# A minibinder on the helical face of S-adenosylmethionine decarboxylase

Picture two neighboring helices, the loops beside them and a small piece of strand. This is the surface we want to cover on S-adenosylmethionine decarboxylase, an enzyme of polyamine synthesis.

Here is the target: MPYGKELILDIHKCDTTTFNRKSLKKYFVKICKLIDMERAKLCWWDDHGVPEDEKQTFAHTKGTTAVQFILTSNITIHTLDILKNVYINIFSCKEFDEIAAEKFTKEWFKGEVVNSLTINRI

And here is our starting binder, 93 residues long: GEPSVVDLMVALMLAMDEVESPADDEDEDEGADGEGGQPLTPAADAYITSLIAQLTARLAAAGKQSRDGRLISRPLRKTARRLERVRRRQAAN

The predicted pose of the binder on its target:
Amino acid sequence: MPYGKELILDIHKCDTTTFNRKSLKKYFVKICKLIDMERAKLCWWDDHGVPEDEKQTFAHTKGTTAVQFILTSNITIHTLDILKNVYINIFSCKEFDEIAAEKFTKEWFKGEVVNSLTINRI
Amino acid sequence: GEPSVVDLMVALMLAMDEVESPADDEDEDEGADGEGGQPLTPAADAYITSLIAQLTARLAAAGKQSRDGRLISRPLRKTARRLERVRRRQAAN
Repeated sequence: MPYGKELILDIHKCDTTTFNRKSLKKYFVKICKLIDMERAKLCWWDDHGVPEDEKQTFAHTKGTTAVQFILTSNITIHTLDILKNVYINIFSCKEFDEIAAEKFTKEWFKGEVVNSLTINRI
Repeated sequence: GEPSVVDLMVALMLAMDEVESPADDEDEDEGADGEGGQPLTPAADAYITSLIAQLTARLAAAGKQSRDGRLISRPLRKTARRLERVRRRQAAN
């Protein structure tokens, strides 16, 4: 019996107005309601509060990274402002509807899903 | 054709997002910067109520022990409670 599963999503051509802390926090709240997960700590890594001359400017690094801890594991997000891409992992030992999660995530970021994979975690 | 259970659940969550404010959300974190929801118009209420009714019928037909039933029954029940909170807040205005 596997420990759990992980949904991996790569979404391109996103609406970058959704690539901010307010939108991402709301996304975590709503996705967790959709798949019935209990949220815990939310951790950020981005340019919030960083002096202008120290902020990221390169396409592969300019964006927001966040980890939403959930009771049964975690959800990770990595947005890239210039590329307009978002990379998402939803990992849980609790069963969840990965098809609904993918569709909701696509609709939230208004992009094109270019990679979608569900992996059993042993 | 008929929309899937997935289509209905996603539509429901998106519609609820439009009308929920931080004060209506049972899972709201302290200090969150929530924008106020849009008014729950009679049309929006009817639409959301219809989505809940359709999902409830799908759950009854599939059975609570089915994969779909087990995955959607709690989120659906919690969403119905959230709609009632939005209705009460709106009526108090």

Every structure and outcome I describe is computed, and nothing has been measured. Each mutant is made from the template, the best design so far, which changes only when I say so. Mutations are always in the binder, and I flag target residues as we go.

## The binder's first and third helices

We begin with D7W in helix 1 and L71N in helix 3. The starting design has no reliable placement, so I can't say what either residue touches. The mutant's predicted hold is weaker. Its placement is uncertain too, leaving the cause open.

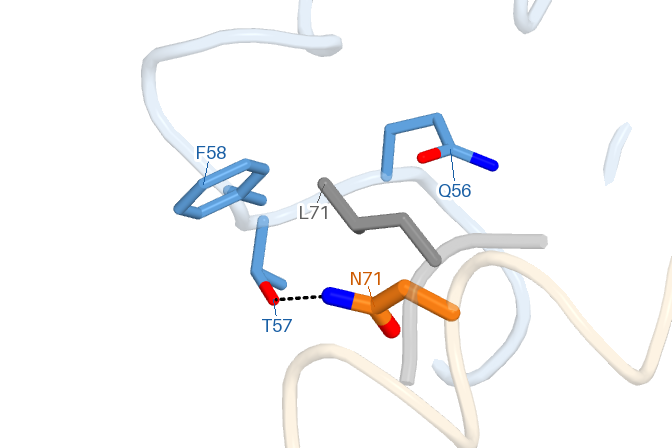
L71N near target Q56, T57 and F58, with the old binder overlaid on the new pose: old side chain gray, new one orange, target residues blue. In every panel, a dashed line is a polar contact in that particular model; the text counts only contacts that most of the models share.

Next, D7N and the loop mutation E20W remove two negative charges whose partners are unknown. In simulations, this mutant's predicted binding is less favorable than the template's. Again, there are no trustworthy contacts to explain it.

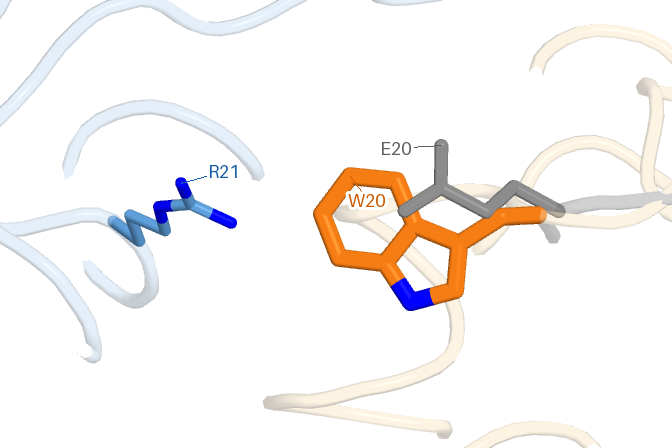
E20W near target R21, with the old binder overlaid on the new pose.

Now take D17A in helix 1 and K78R in helix 3, still without known contacts. My guess from the modelling is that they strengthen binding, and this becomes our template. The binder now settles into place: A17 nestles against target K30 and W108 and makes a backbone hydrogen bond to target K26, while R78 finds no lasting partner. A small, uncharged side chain probably suits the tryptophan better than aspartate does, though neither mutation is tested alone.

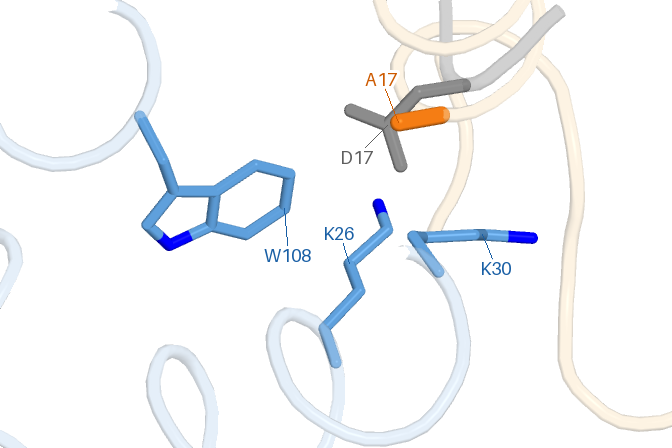
D17A with target K26, K30 and W108.

Consider L14I and D29G. L14 rests on target F104 and E107, and D29 forms a salt bridge with target R39. Relative to the template, the pair makes a poorer predicted binder, with no dependable placement. Isoleucine's branch near the backbone may fit badly, and glycine cannot keep the bridge.

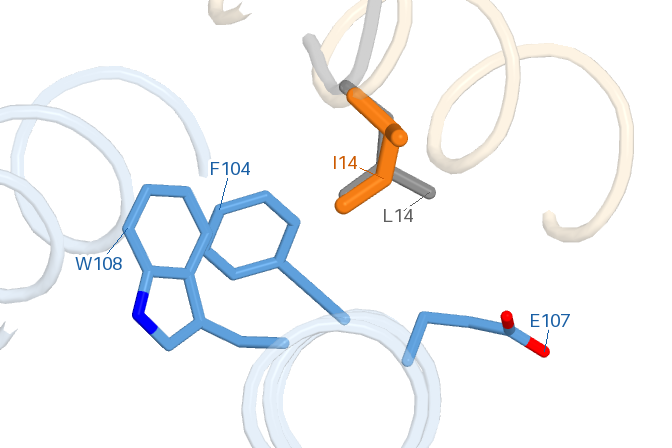
L14I with target F104, E107 and W108.

What about A17M with R74N? A17 sits against target K30 and W108, and R74 pairs with target D36. The computed hold is far weaker, and the pose becomes uncertain. Methionine may be too long for alanine's space, while asparagine gives up a complementary charge.

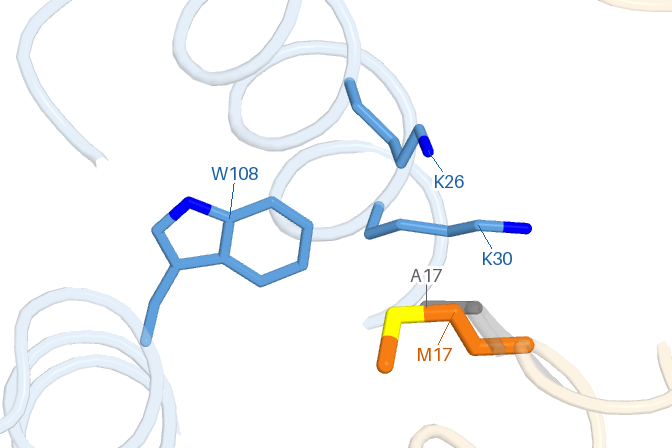
A17M with target K26, K30 and W108.

## Around the target's acidic loop

K64P and I72F change a loop residue and a helix 3 residue, neither in steady contact with the target. In simulations, this mutant is predicted to bind far more favorably, so both mutations join the template. F72 lies against target D97 and A100, while P64 still has no steady partner. Binder R67 gains a salt bridge to target E95, although some like charges also draw close. I suspect the larger ring fills space that isoleucine cannot reach, but proline could help by stiffening the loop.

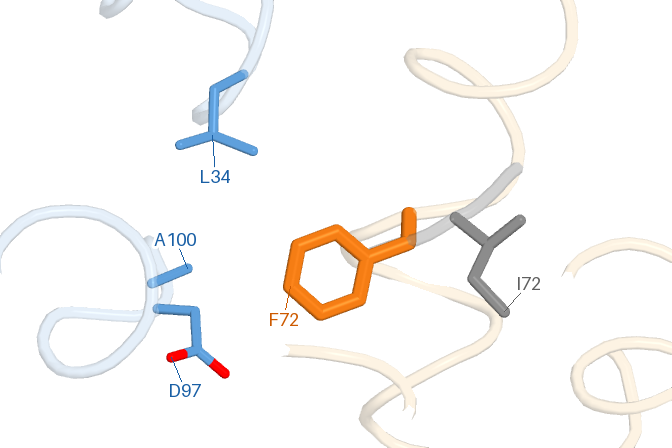
I72F with target L34, D97 and A100.

Then come R67G and F72N. R67 pairs with target E95, D97 and E98, and F72 has the contacts we just met. I expect this pair to weaken binding greatly. Neither replacement engages the target, and new salt bridges elsewhere apparently fail to compensate. Glycine may also loosen the helix.

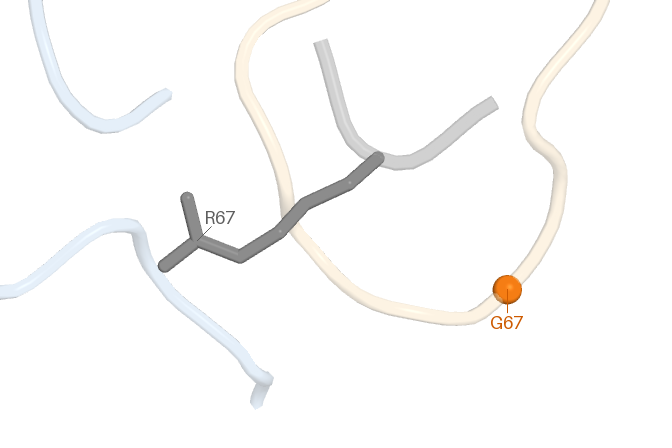
R67G, with the old binder overlaid on the new pose.

V10L and L71F enlarge two hydrophobic residues. V10 touches target A100, K103 and F104, while L71 lies along target E95, F96 and D97. Relative to the template, we get a much poorer predicted binder. F71 keeps its neighbors, but L10 loses target A100, and binder R67 loses its bridge to target E95. The extra bulk may push the surfaces out of register.

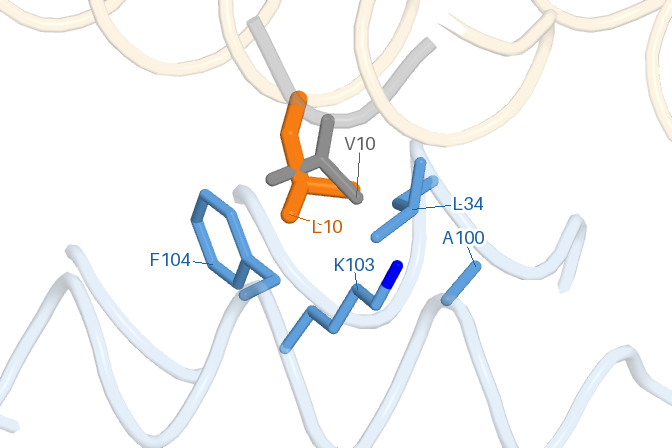
V10L with target L34, A100, K103 and F104.

## The charged rim

Now try E35D and P75N. E35 reaches from a loop to target K22, and P75 leans on target D36. The modelled hold is far weaker. The shorter D35 only grazes the lysine, and N75 hydrogen-bonds to the backbone of target K33 and L34. Those bonds probably don't repay the lost bridge and packing, as binder M9 also leaves target L34.

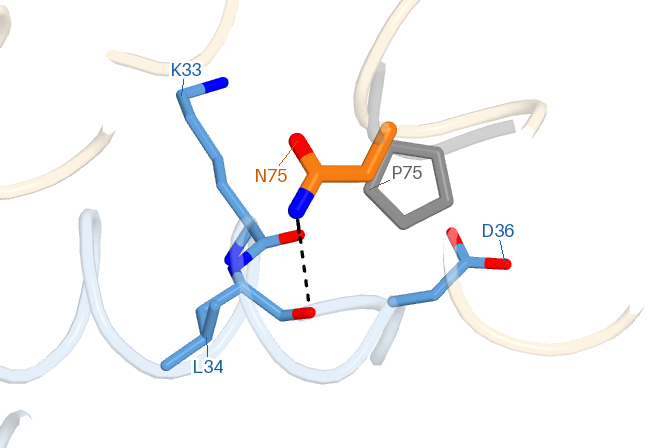
P75N with target K33, L34 and D36.

E20Q and R67W replace residues that form salt bridges, E20 with target K30 and R67 with the target's acidic loop. In simulations, the mutant is predicted to bind about as favorably as the template. Q20 lets go, but W67 lies on target E95 and D97 and hydrogen-bonds to the latter. Packing seems able to stand in for charge here.

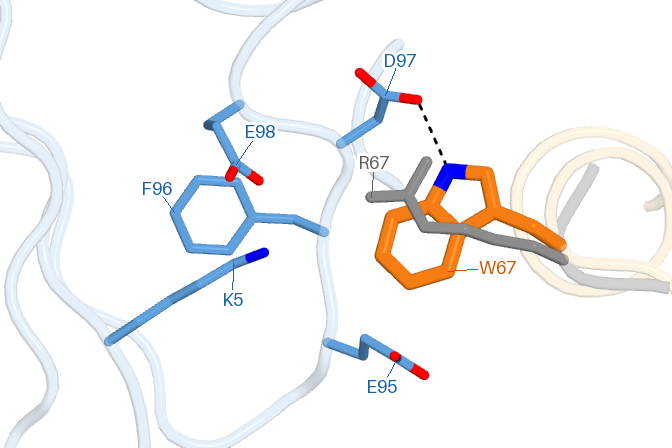
R67W with target K5 and E95 through E98.

## Across the target's two helices

Next are L14F and R82Q. L14 touches target F104 and E107, and R82 lies against the like-charged target K33. My prediction is that they weaken binding. Q82 stays on the lysine and F14 adds target W108, but binder A17 loses that tryptophan and binder V10 loses target A100. The ring may be levering its neighbors away.

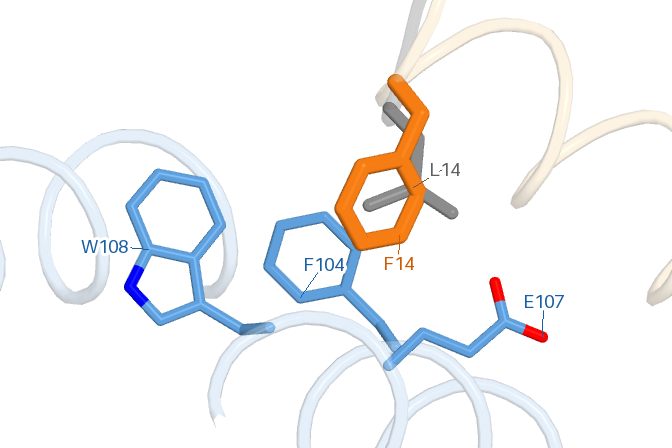
L14F with target F104, E107 and W108.

Take V6F with L71D. V6 sits on target I99 and A100, and L71 on the acidic loop. Relative to the template, this is a far poorer predicted binder, with no reliable pose. Aspartate would plausibly be repelled by target E95 and D97, though the bulk of F6 could matter too.

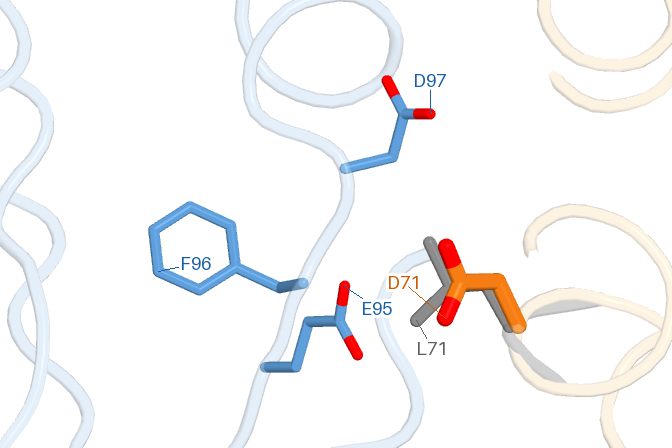
L71D overlaid on the template's pose, with target E95, F96 and D97.

V6I and V10Y alter two valines that both touch target A100. The predicted hold is far weaker, and the binder has no convincing placement. My inference is crowding, particularly from tyrosine, which would agree with the V10L mutant.

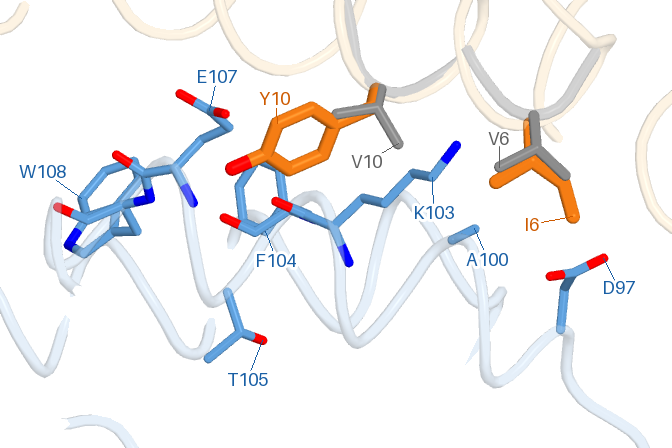
V10Y and V6I overlaid on the template's pose, near target A100, K103 and F104.

Now V6A and D7E. V6 touches target I99 and A100, and D7 pairs with target K103. In simulations, the computed binding is about as favorable as the template's. A6 retains only target A100, while E7 keeps the bridge and also lies along the lysine. The contact with target I99 looks dispensable, at least in this pairing.

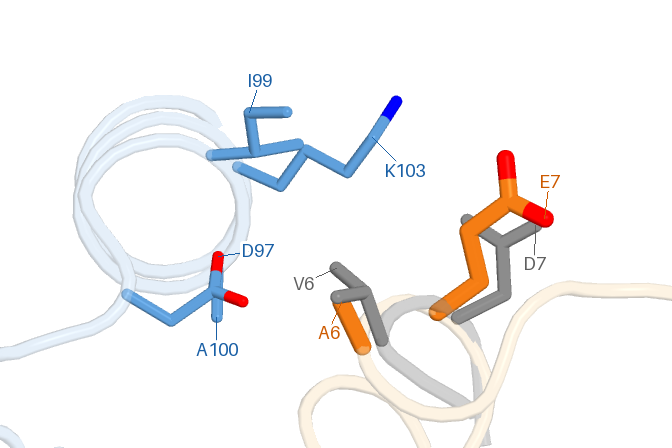
V6A and D7E with target I99, A100 and K103.

## The arginines of helix 3

In the R78H and R82E mutant, we replace one arginine with no steady partner and another beside target K33. I expect binding to be essentially unchanged. H78 remains unengaged, and E82 forms salt bridges with target K30 and K33. However, binder E20 loses target K30, so the gain may be largely an exchange.

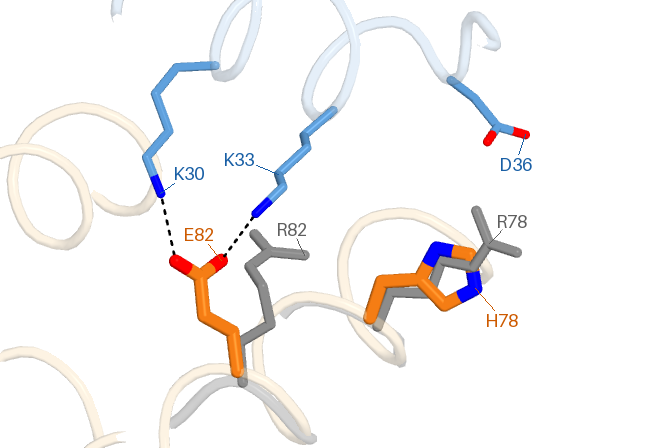
R82E and R78H with target K30, K33 and D36.

R67Y and R78Q replace the arginine on the acidic loop and that same unpartnered one. Relative to the template, the predicted binder is roughly equivalent. Y67 rests on target D97 and hydrogen-bonds to it, while Q78 just brushes target D36. Once more, a hydrogen-bonding aromatic seems to substitute for arginine.

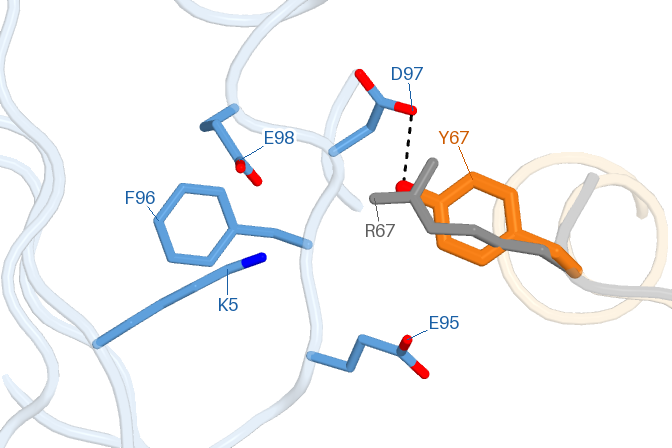
R67Y with target K5 and E95 through E98.

## The binder's hydrophobic face

Here is L14F with E30D. L14 rests on target F104 and E107, while E30 has no regular partner. The modelled hold is weaker. D30 stays free, and F14 again reaches target W108 as binder A17 and V10 lose contacts. Seeing this in both L14F mutants points toward the ring as the cause.

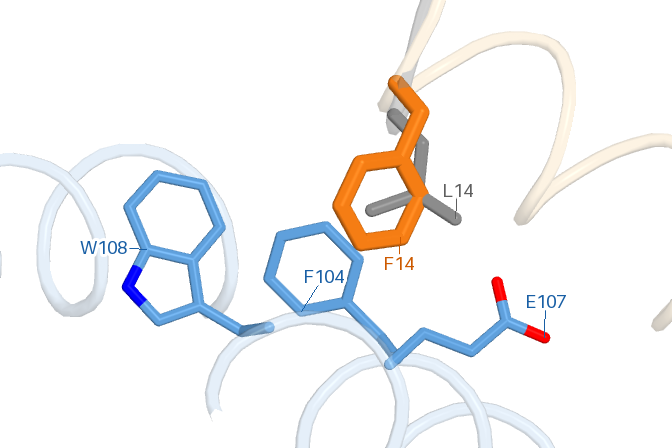
L14F with target F104, E107 and W108.

Consider V10A and R70K. V10 spans target A100, K103 and F104, and R70 pairs with target E95. In simulations, this mutant is predicted to bind far less favorably. A10 reaches only target K103, and K70 loses the bridge despite keeping the charge. Alanine probably leaves a gap, and lysine may lack arginine's reach and geometry.

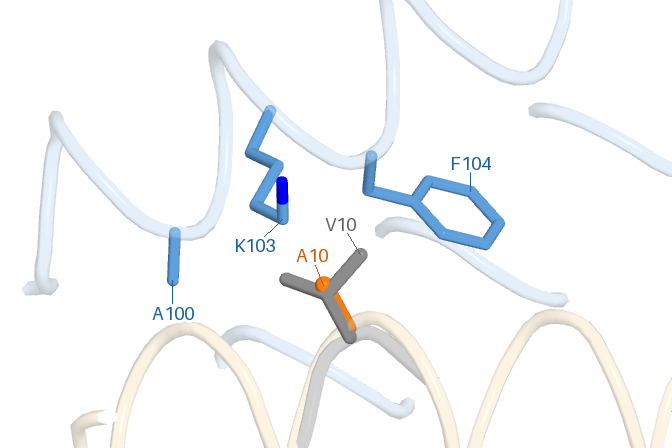
V10A with target A100, K103 and F104.

R70Q and L71I change that same arginine and the leucine lying along target E95, F96 and D97. My prediction is that they weaken binding. Q70 makes no lasting contact, and I71 keeps only target E95. Both the missing charge and isoleucine's different branching may contribute.

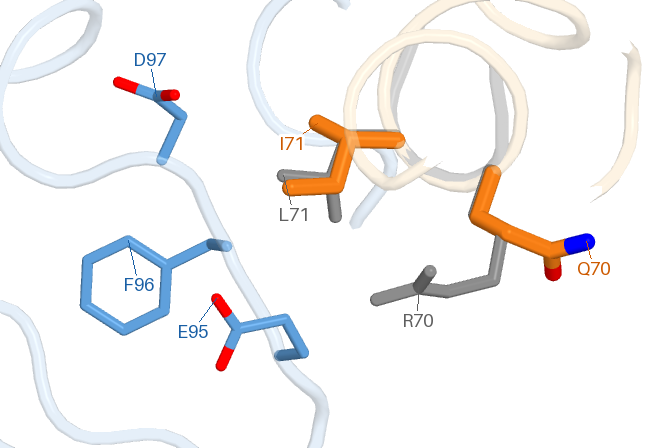
L71I and R70Q with target E95, F96 and D97.

## The whole interface

The best design overall carries D17A, K78R, K64P and I72F, and is predicted to bind far better than the start.

Its sequence is: GEPSVVDLMVALMLAMAEVESPADDEDEDEGADGEGGQPLTPAADAYITSLIAQLTARLAAAGPQSRDGRLFSRPLRRTARRLERVRRRQAAN

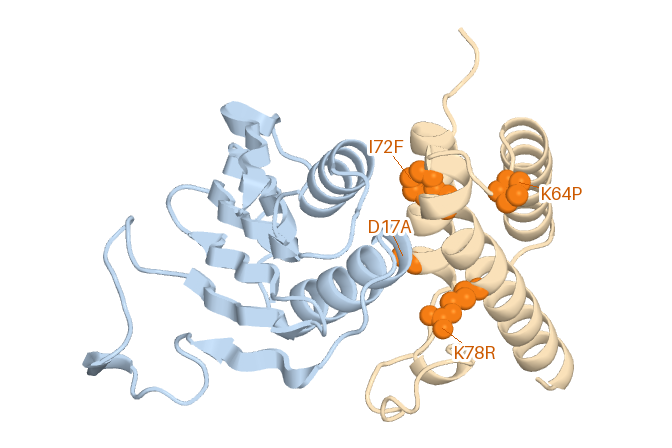
The final complex, with the target pale blue, the binder pale orange and side chains that differ from the start as orange spheres.

So what does this target want? Because the mutations come in pairs, advice on any single position is an inference. Along binder helix 1, the predictions favor closely fitted nonpolar residues: V10 against target A100, K103 and F104, L14 against target F104 and E107, and little A17 against target K30 and W108. Binder M9 and M13 also cover target L34, but are never varied.

Along helix 3, they favor L71 and an aromatic F72 on the target's acidic loop, R70 paired with target E95, and R74 and P75 against target D36. Binder position 67 accepts arginine or a hydrogen-bonding aromatic, positions 78 and 82 tolerate change, and a small residue at 6 with either acid at 7 serves about equally well.

The predictions argue against extra bulk at binder positions 10, 14 and 17, shrinking position 10, polar residues at 71 or 72, and assuming that isoleucine can replace leucine. They favor preserving the close fit, since extra salt bridges at the rim don't appear to make up for losing it.